Interviewer: The target is a peptidase A2 domain-containing protein from Bacillota.

Target sequence: MNIHMEDGLPIVSVSLGYKGRILILNNVLLDTGCSNTIFDTDEVEEVGLIIDRKNGRPTRMYGVGGESELCFEQTIRDLEIDNFLLDSFQLQLGITKETYGFNGILGIDFMIKSGLVIDLKEKTAYRK

Starting minibinder: SPNGRPLTEREKRFYSVLLEITLEMIRMKLEKRARGEATEEDERELARLQSDAREIRQMLFGL

Here is the predicted structure of the unmutated complex.
């Protein structure tokens, strides 16, 4: 994936594949300081990534300063992020556009699972 | 919302769903306690859920 630096922050676009649908999600922050991946509910609703009232749970996403924002966490099966298949993934869903101005945040959880290599000099991220 | 700004309609919908689910989980945790089955983790989760519900109510209704 190509990284666009915006106000000093690494921004990417990712493809989301779910239930036979594909969505291109722009304005996603790459954040090695975030433990969990979160997507904006309005932005991902069309691909079927919606709050699961039965199996989801409220949780908090924490920032570096100890501030937190309420969101949902749920297990999503067979989610593809940038063509990497996650057979089971703890995904957070929230109002990141209102909270942070991004359509989502790719966190450490995805980076570890996919084996992502971030090359800040070449402004690219790829899987080993 | 913090500092008294009004919630957007989207925020209201999101936090309303969040409150509904939080209250249901509180109810289930209280039932488990009433049966004598609550674990230490259940009690910690219950306290967190009750705090979250209070915060959400404050954001939605100013209470």
């Amino acid at each position: 994936m190509n990284i666009h630096m915006e106000d000093g922050l690494p921004i990417v676009s990712v493809s989301l594949g779910y239930k036979g649908r594909i969505l291109i999600l722009n304005n996603v922050l790459l954040d090695t300081g975030c433990s969990n991946t979160i997507f904006d509910t309005d932005e991902v609703e069309e691909v079927g990534l919606i709050i699961d009232r039965k199996n989801g749970r409220p949780t908090r996403m924490y920032g570096v300063g100890g501030e937190s924002e309420l969101c949902f966490e749920q297990t999503i099966r067979d989610l593809e992020i940038d063509n990497f298949l996650l057979d089971s993934f703890q995904l957070q869903l929230g109002i990141t556009k209102e909270t942070y101005g991004f359509n989502g945040i790719l966190g450490i959880d995805f980076m570890i699972k996919s084996g992502l290599v971030i090359d800040l000099k070449e402004k690219t991220a790829y899987r080993k | 919302s913090p500092n008294g700004r009004p919630l957007t309609e989207r925020e209201k919908r999101f936090y309303s769903v969040l409150l509904e689910i939080t209250l249901e989980m509180i109810r289930m945790k209280l039932e488990k306690r009433a049966r004598g089955e609550a674990t230490e983790e259940d009690e910690r989760e219950l306290a967190r859920l009750q705090s979250d519900a209070r915060e959400i109510r404050q954001m939605l209704f100013g209470l």

Designer: All structures and outcomes here are computed predictions, untested by experiment.

Interviewer: Tighter or looser predicted binding after Thr8→Ser in the binder?

Designer: Neither, really. Both side chains offer a hydroxyl from this loop to the target's Glu98, so threonine's methyl seems dispensable. The starting design remains the running best.

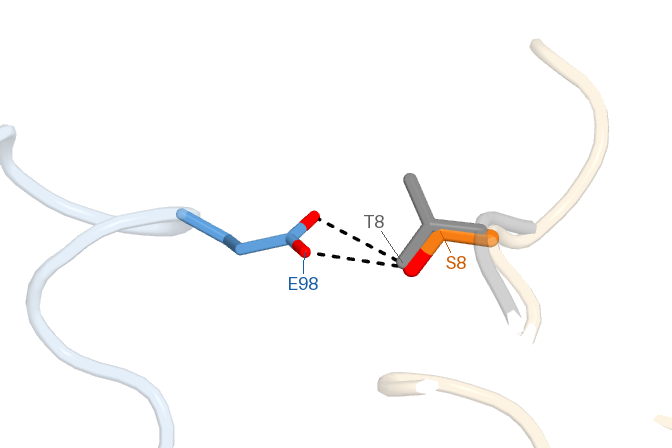
Thr8→Ser beside the target's Glu98, with the old side chain gray, the new one orange and target residues blue. Each close-up shows one of several predicted models, with close polar atoms joined by dashes; the text goes by what most predictions agree on, which may be fewer bonds.

Interviewer: Is the Arg10→Ile variant predicted to bind more tightly or more loosely?

Designer: About as well, so it isn't kept. In the first helix, arginine forms salt bridges with the target's Asp40 and Asp42 and hydrogen-bonds to Thr41. Isoleucine instead rests against Glu98, suggesting those bridges are replaceable.

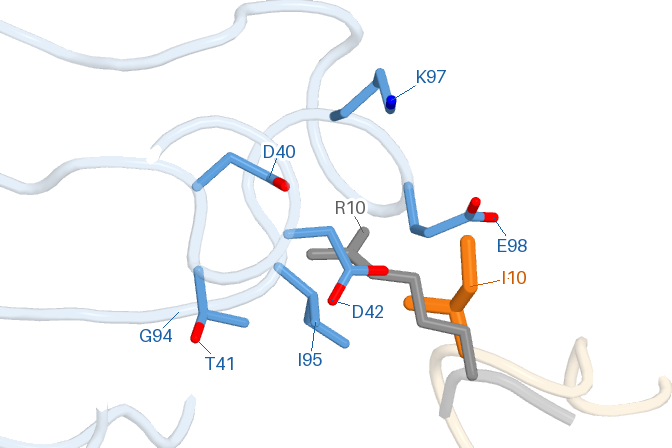
Arg10→Ile near the target's Asp40, Thr41, Asp42 and Glu98.

Interviewer: Is Asp52→Glu a predicted upgrade or downgrade?

Designer: A sideways move, not retained. This second-helix position loses its salt bridge to the target's Arg60 but still touches Leu70, so that charge pair probably adds little.

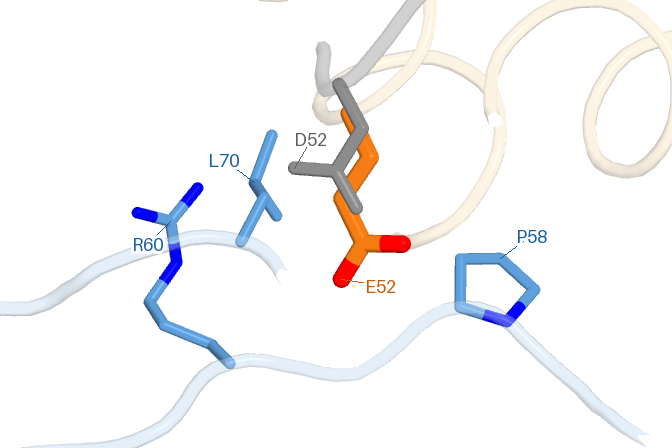
Asp52→Glu near the target's Arg60 and Leu70.

Interviewer: Briefly: Arg10→Phe with Leu18→Glu, and predicted binding?

Designer: Greatly impaired, and both are dropped. No reliable bound arrangement emerges, so the new contacts are unknown. Leu18 normally lies against the target's Pro58, Leu70 and Phe72, where a charge could be costly, but this variant can't apportion blame.

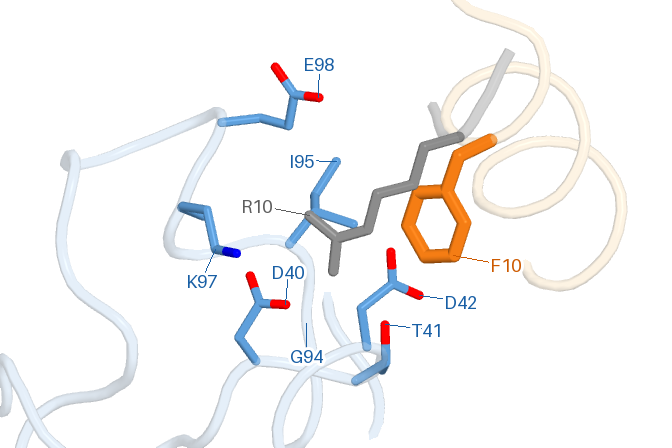
Arg10→Phe, overlaid on the earlier design's pose, near the target's Asp40 and Asp42.

Interviewer: Tighter or looser after Arg10→Asn with Glu20→Asp?

Designer: Tighter, as modelled, making this the running best. Asn10 trades salt bridges for hydrogen bonds to the target's Asp40 and Glu98, while Asp20 preserves the bridge to Arg53. The binder's Arg13 now pairs with the target's Asp42, perhaps covering for the departed arginine. Neither substitution can be credited alone.

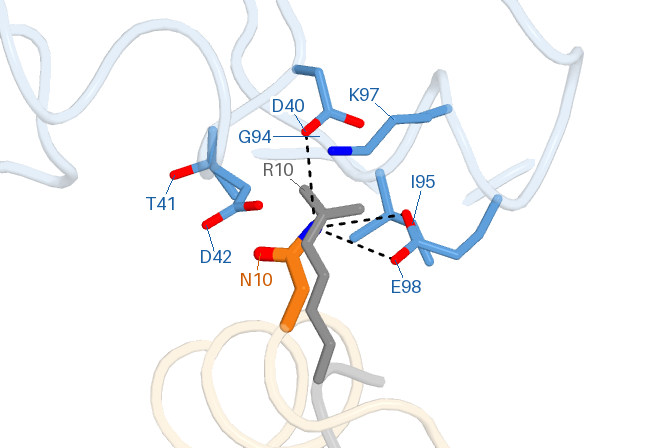
Arg10→Asn near the target's Asp40, Asp42 and Glu98.

Interviewer: Does Phe14→Leu with Glu55→Asn strengthen or weaken predicted binding?

Designer: It weakens it greatly, so neither stays. Leu14 keeps the target's Ile51 and Gly94 and reaches Phe72, but loses Leu70, Cys71 and Ile95. Asn55 gives up the salt bridge to the target's Arg60. Leucine may underfill the ring's space, though either loss could matter.

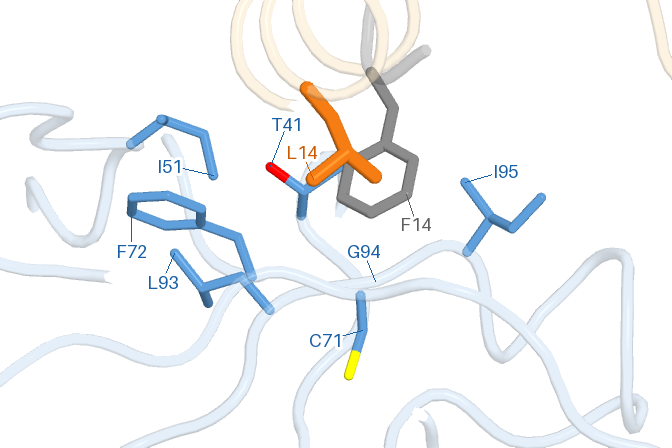
Phe14→Leu among the target's Ile51, Cys71, Phe72 and Ile95.

Interviewer: Upgrade or downgrade for Asp52→Tyr?

Designer: A predicted upgrade, and the new running best. Tyrosine abandons the target's Arg60 and spreads across Pro58, Thr59 and Leu70, while the binder's Leu18 and Leu49 also gain contact with Pro58. Covering this largely nonpolar patch appears worth more than the salt bridge.

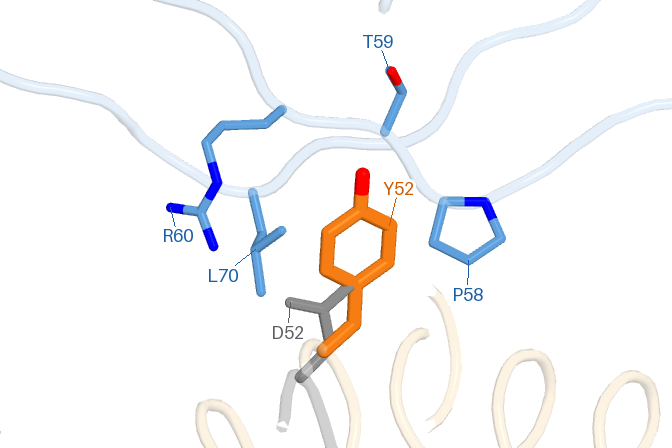
Asp52→Tyr near the target's Pro58, Thr59, Arg60 and Leu70.

Interviewer: What do Pro2→Lys and Val17→Glu together do to predicted binding?

Designer: They improve it, and both carry forward. Proline has no lasting contact, whereas Lys2 reaches from its loop to form a salt bridge with the target's Glu69 and a hydrogen bond with Thr99. Glu17 touches the target's Ile51 as valine does, and the binder's Glu24 gains a bridge to Arg53. Lysine's links are a plausible but unisolated cause.

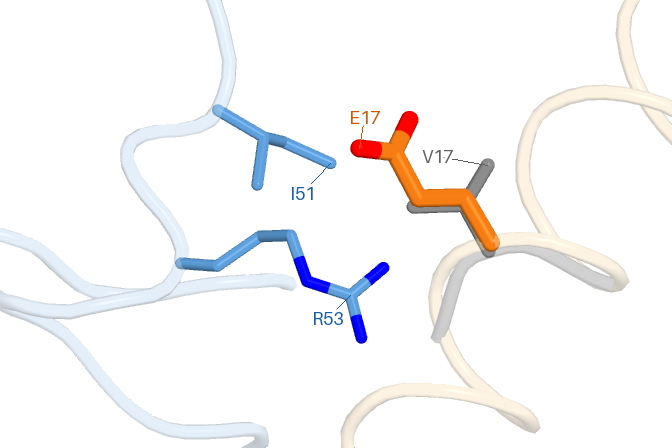
Val17→Glu beside the target's Ile51 and Arg53.

Interviewer: Tighter or looser with Glu11→Lys and Phe14→His?

Designer: Far looser in the prediction, so the running best stands. Lys11 keeps glutamate's contacts with the target's Ile95 and Glu98. His14 hydrogen-bonds to the backbone of the target's Leu70 and retains Ile95, but loses Thr41, Ile51, Cys71, Leu93 and Gly94. A smaller, polar ring probably suits this site poorly, although lysine may contribute.

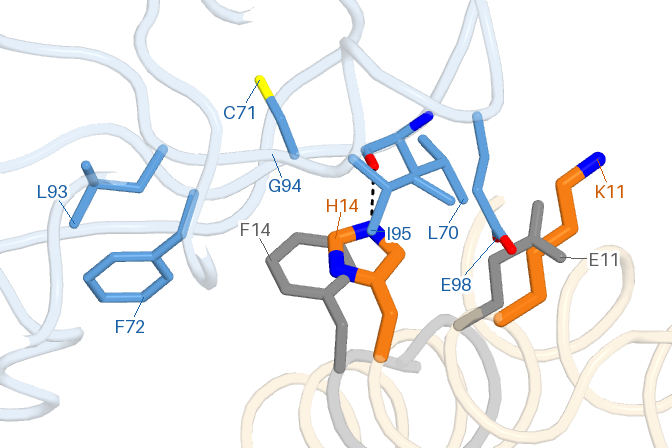
Phe14→His and Glu11→Lys near the target's Leu70, Ile95 and Glu98.

Interviewer: Should Met25→Phe with Glu45→Gly bind more tightly or more loosely?

Designer: Neither; predicted binding is similar, and they aren't adopted. Phenylalanine covers the target's Arg57 and Pro58 just as methionine does, and glycine removes only a glancing contact with Arg57.

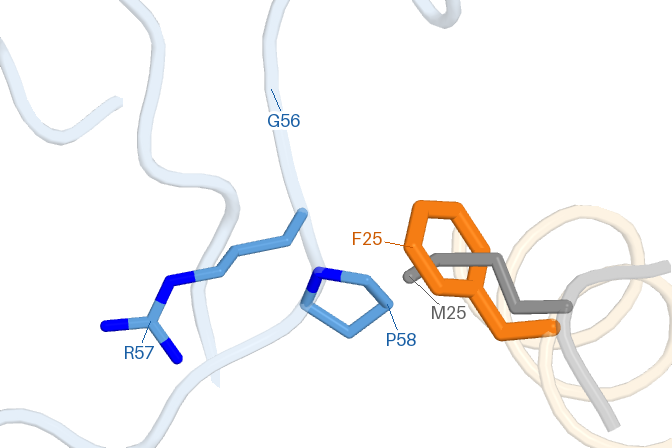
Met25→Phe beside the target's Arg57 and Pro58.

Interviewer: Is Glu17→Leu an upgrade or a downgrade?

Designer: Computationally, a sideways move, so Glu17 stays. Both residues lean on the target's Ile51, suggesting that charge isn't essential here.

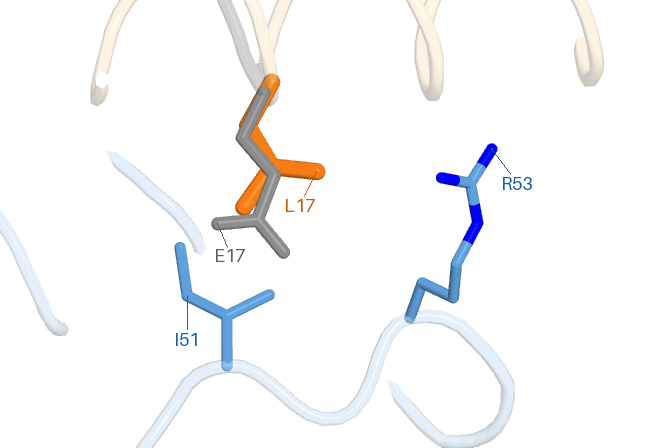
Glu17→Leu beside the target's Ile51 and Arg53.

Interviewer: Briefly: Phe14→Thr with Glu17→Ser?

Designer: Predicted binding falls sharply, and the pair is discarded. Thr14 hydrogen-bonds to the target's Thr41 and touches Ile95 but loses the ring's other contacts, while Ser17 only grazes Ile51 and Arg53. Every variant replacing Phe14 fares badly, which implicates the ring, though each carries another substitution.

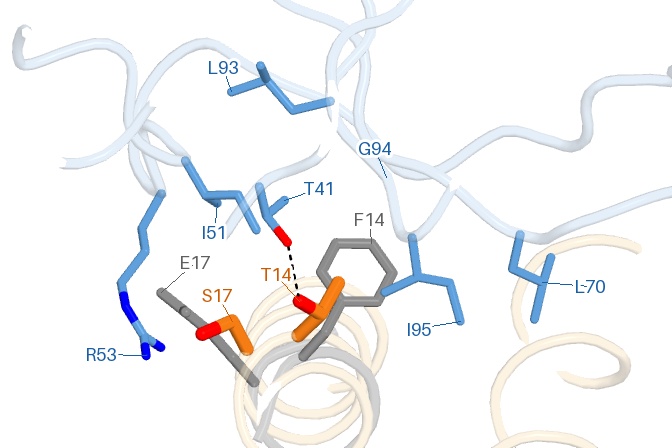
Phe14→Thr and Glu17→Ser near the target's Thr41, Ile51 and Ile95.

Interviewer: Tighter or looser after Asn10→His?

Designer: Predicted tighter, and it becomes the running best. By now asparagine merely touches the target's Asp42. Histidine keeps that contact, hydrogen-bonds to Thr41 and Glu98, and lies against Ile95. Its ring seems to suit this mixed surface by combining polar atoms with a flat face.

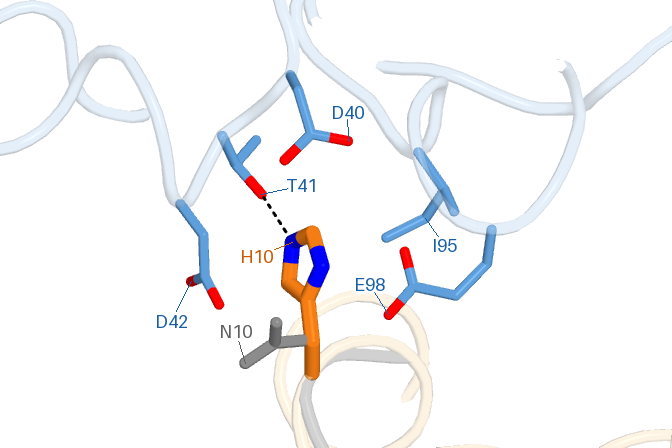
Asn10→His among the target's Thr41, Asp42, Ile95 and Glu98.

Interviewer: Does Ile21→Met bind more tightly or more loosely than that?

Designer: More loosely, by prediction, so isoleucine stays. Methionine retains the target's Arg53 and Phe72 but loses Pro58. The branched side chain may fit between them better than a flexible, linear one.

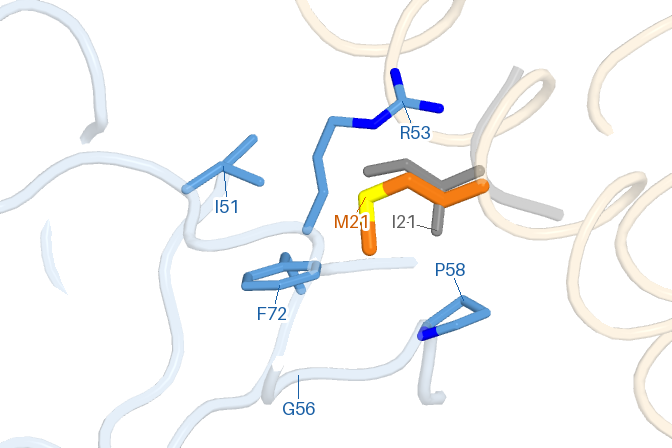
Ile21→Met near the target's Arg53, Pro58 and Phe72.

Interviewer: And Ile21→Arg: upgrade or downgrade?

Designer: A predicted downgrade, also set aside. Arginine hydrogen-bonds to the target's backbone at Lys54 and Gly56 and keeps Phe72, but leaves Arg53 and Pro58. Those bonds apparently don't repay the lost packing.

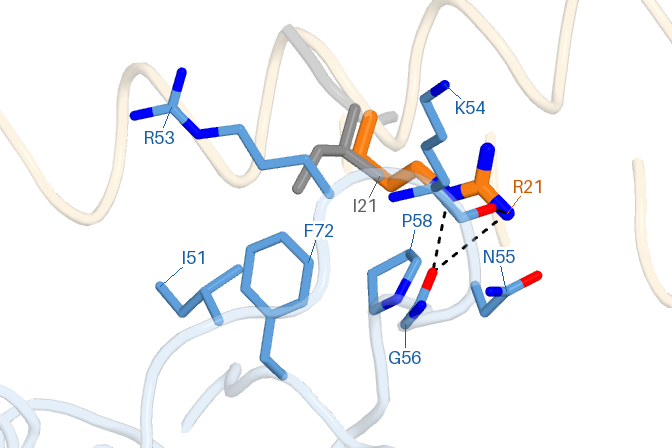
Ile21→Arg near the target's Lys54, Gly56, Pro58 and Phe72.

Interviewer: Briefly: Leu18→Glu alone, and binding?

Designer: Severely impaired in the model, so leucine remains. Glutamate still meets the target's Pro58 and Phe72 but loses Leu70 and Cys71. Shielding a carboxylate from water among nonpolar groups is likely expensive, and could explain the earlier result with Arg10→Phe too.

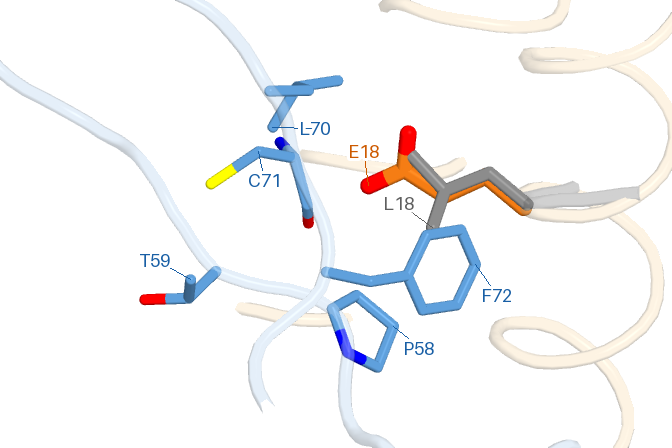
Leu18→Glu among the target's Pro58, Leu70, Cys71 and Phe72.

Interviewer: Tighter or looser with Glu55→Ile?

Designer: Neither, as computed, and Glu55 stays. Isoleucine keeps the target's Leu70 and forfeits the Arg60 salt bridge. That bridge again looks expendable, pointing further toward position 14 in the earlier Phe14→Leu variant.

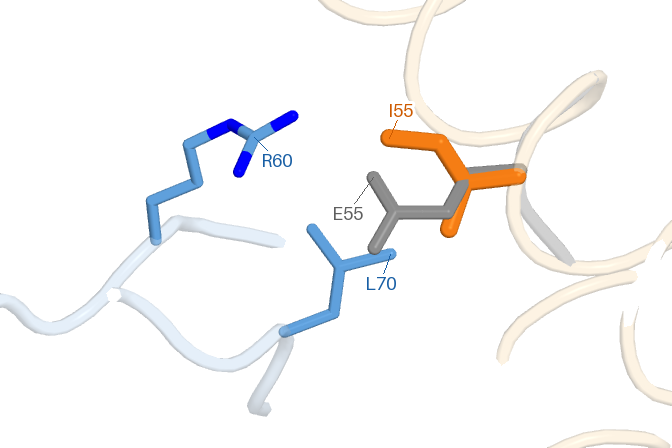
Glu55→Ile beside the target's Arg60 and Leu70.

Interviewer: Is Leu18→Phe with Glu24→Ala expected to bind more tightly or more loosely?

Designer: More loosely, so neither is kept. Phe18 touches the same target residues as leucine, and position 24 has no stable contact before or after. Elsewhere, the binder's Phe14 loses the target's Leu93, and Lys2 loses Thr99. Extra bulk may shift the binder, but the contacts don't settle it.

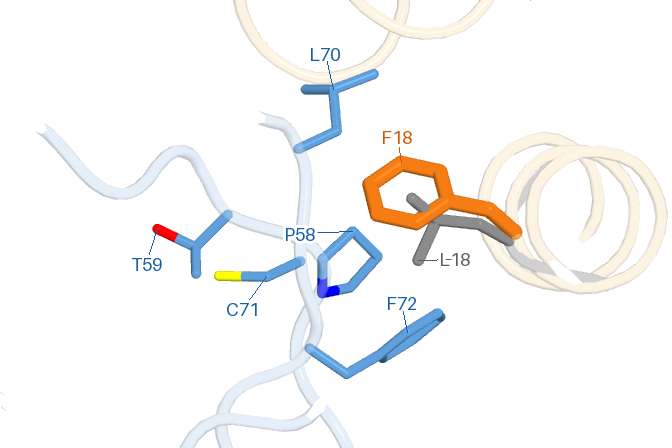
Leu18→Phe among the target's Pro58, Leu70, Cys71 and Phe72.

Interviewer: Upgrade or downgrade for Lys2→Trp with Glu17→Met?

Designer: A predicted downgrade, leaving the running best unchanged. Trp2 loses lysine's links to the target's Glu69 and Thr99 and finds no replacement, while Met17 still touches Ile51. Since position 17 tolerates leucine, losing lysine is the likelier cause.

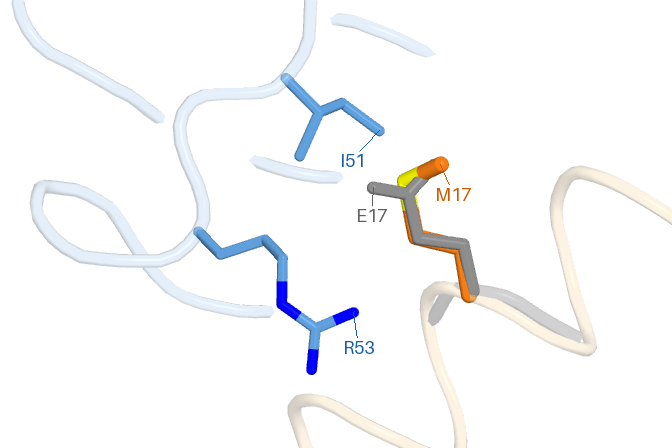
Glu17→Met beside the target's Ile51 and Arg53.

Interviewer: Which design is best overall?

Designer: The one combining Pro2→Lys, Arg10→His, Val17→Glu, Glu20→Asp and Asp52→Tyr. It has a confidently modelled interface and is predicted to bind far better than the start.

Its sequence: SKNGRPLTEHEKRFYSELLDITLEMIRMKLEKRARGEATEEDERELARLQSYAREIRQMLFGL

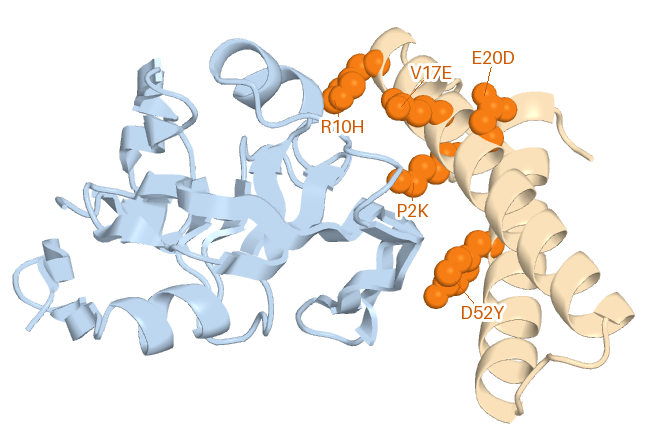
The final complex, with the target pale blue, the binder pale orange and side chains differing from the start as orange spheres.

Interviewer: What does this target want from a binder?

Designer: The predictions favor a closely fitted nonpolar core on the first helix: Phe14 against the target's Ile51, Cys71, Leu93 and Ile95, Leu18 against Pro58, Leu70 and Phe72, and branched Ile21 reaching Pro58. From the second helix, Tyr52 extends that coverage.

Around the core, they favor His10 hydrogen-bonding to the target's Thr41 and Glu98, and probably Lys2 pairing with Glu69. Binder positions 8, 17, 25 and 55 accept some variation, and salt bridges to the target's Arg60 appear optional.

They argue against smaller or polar residues at binder position 14, a negative charge and possibly extra bulk at 18, and long, flexible side chains at 21. In that core, new hydrogen bonds don't appear to make up for lost packing.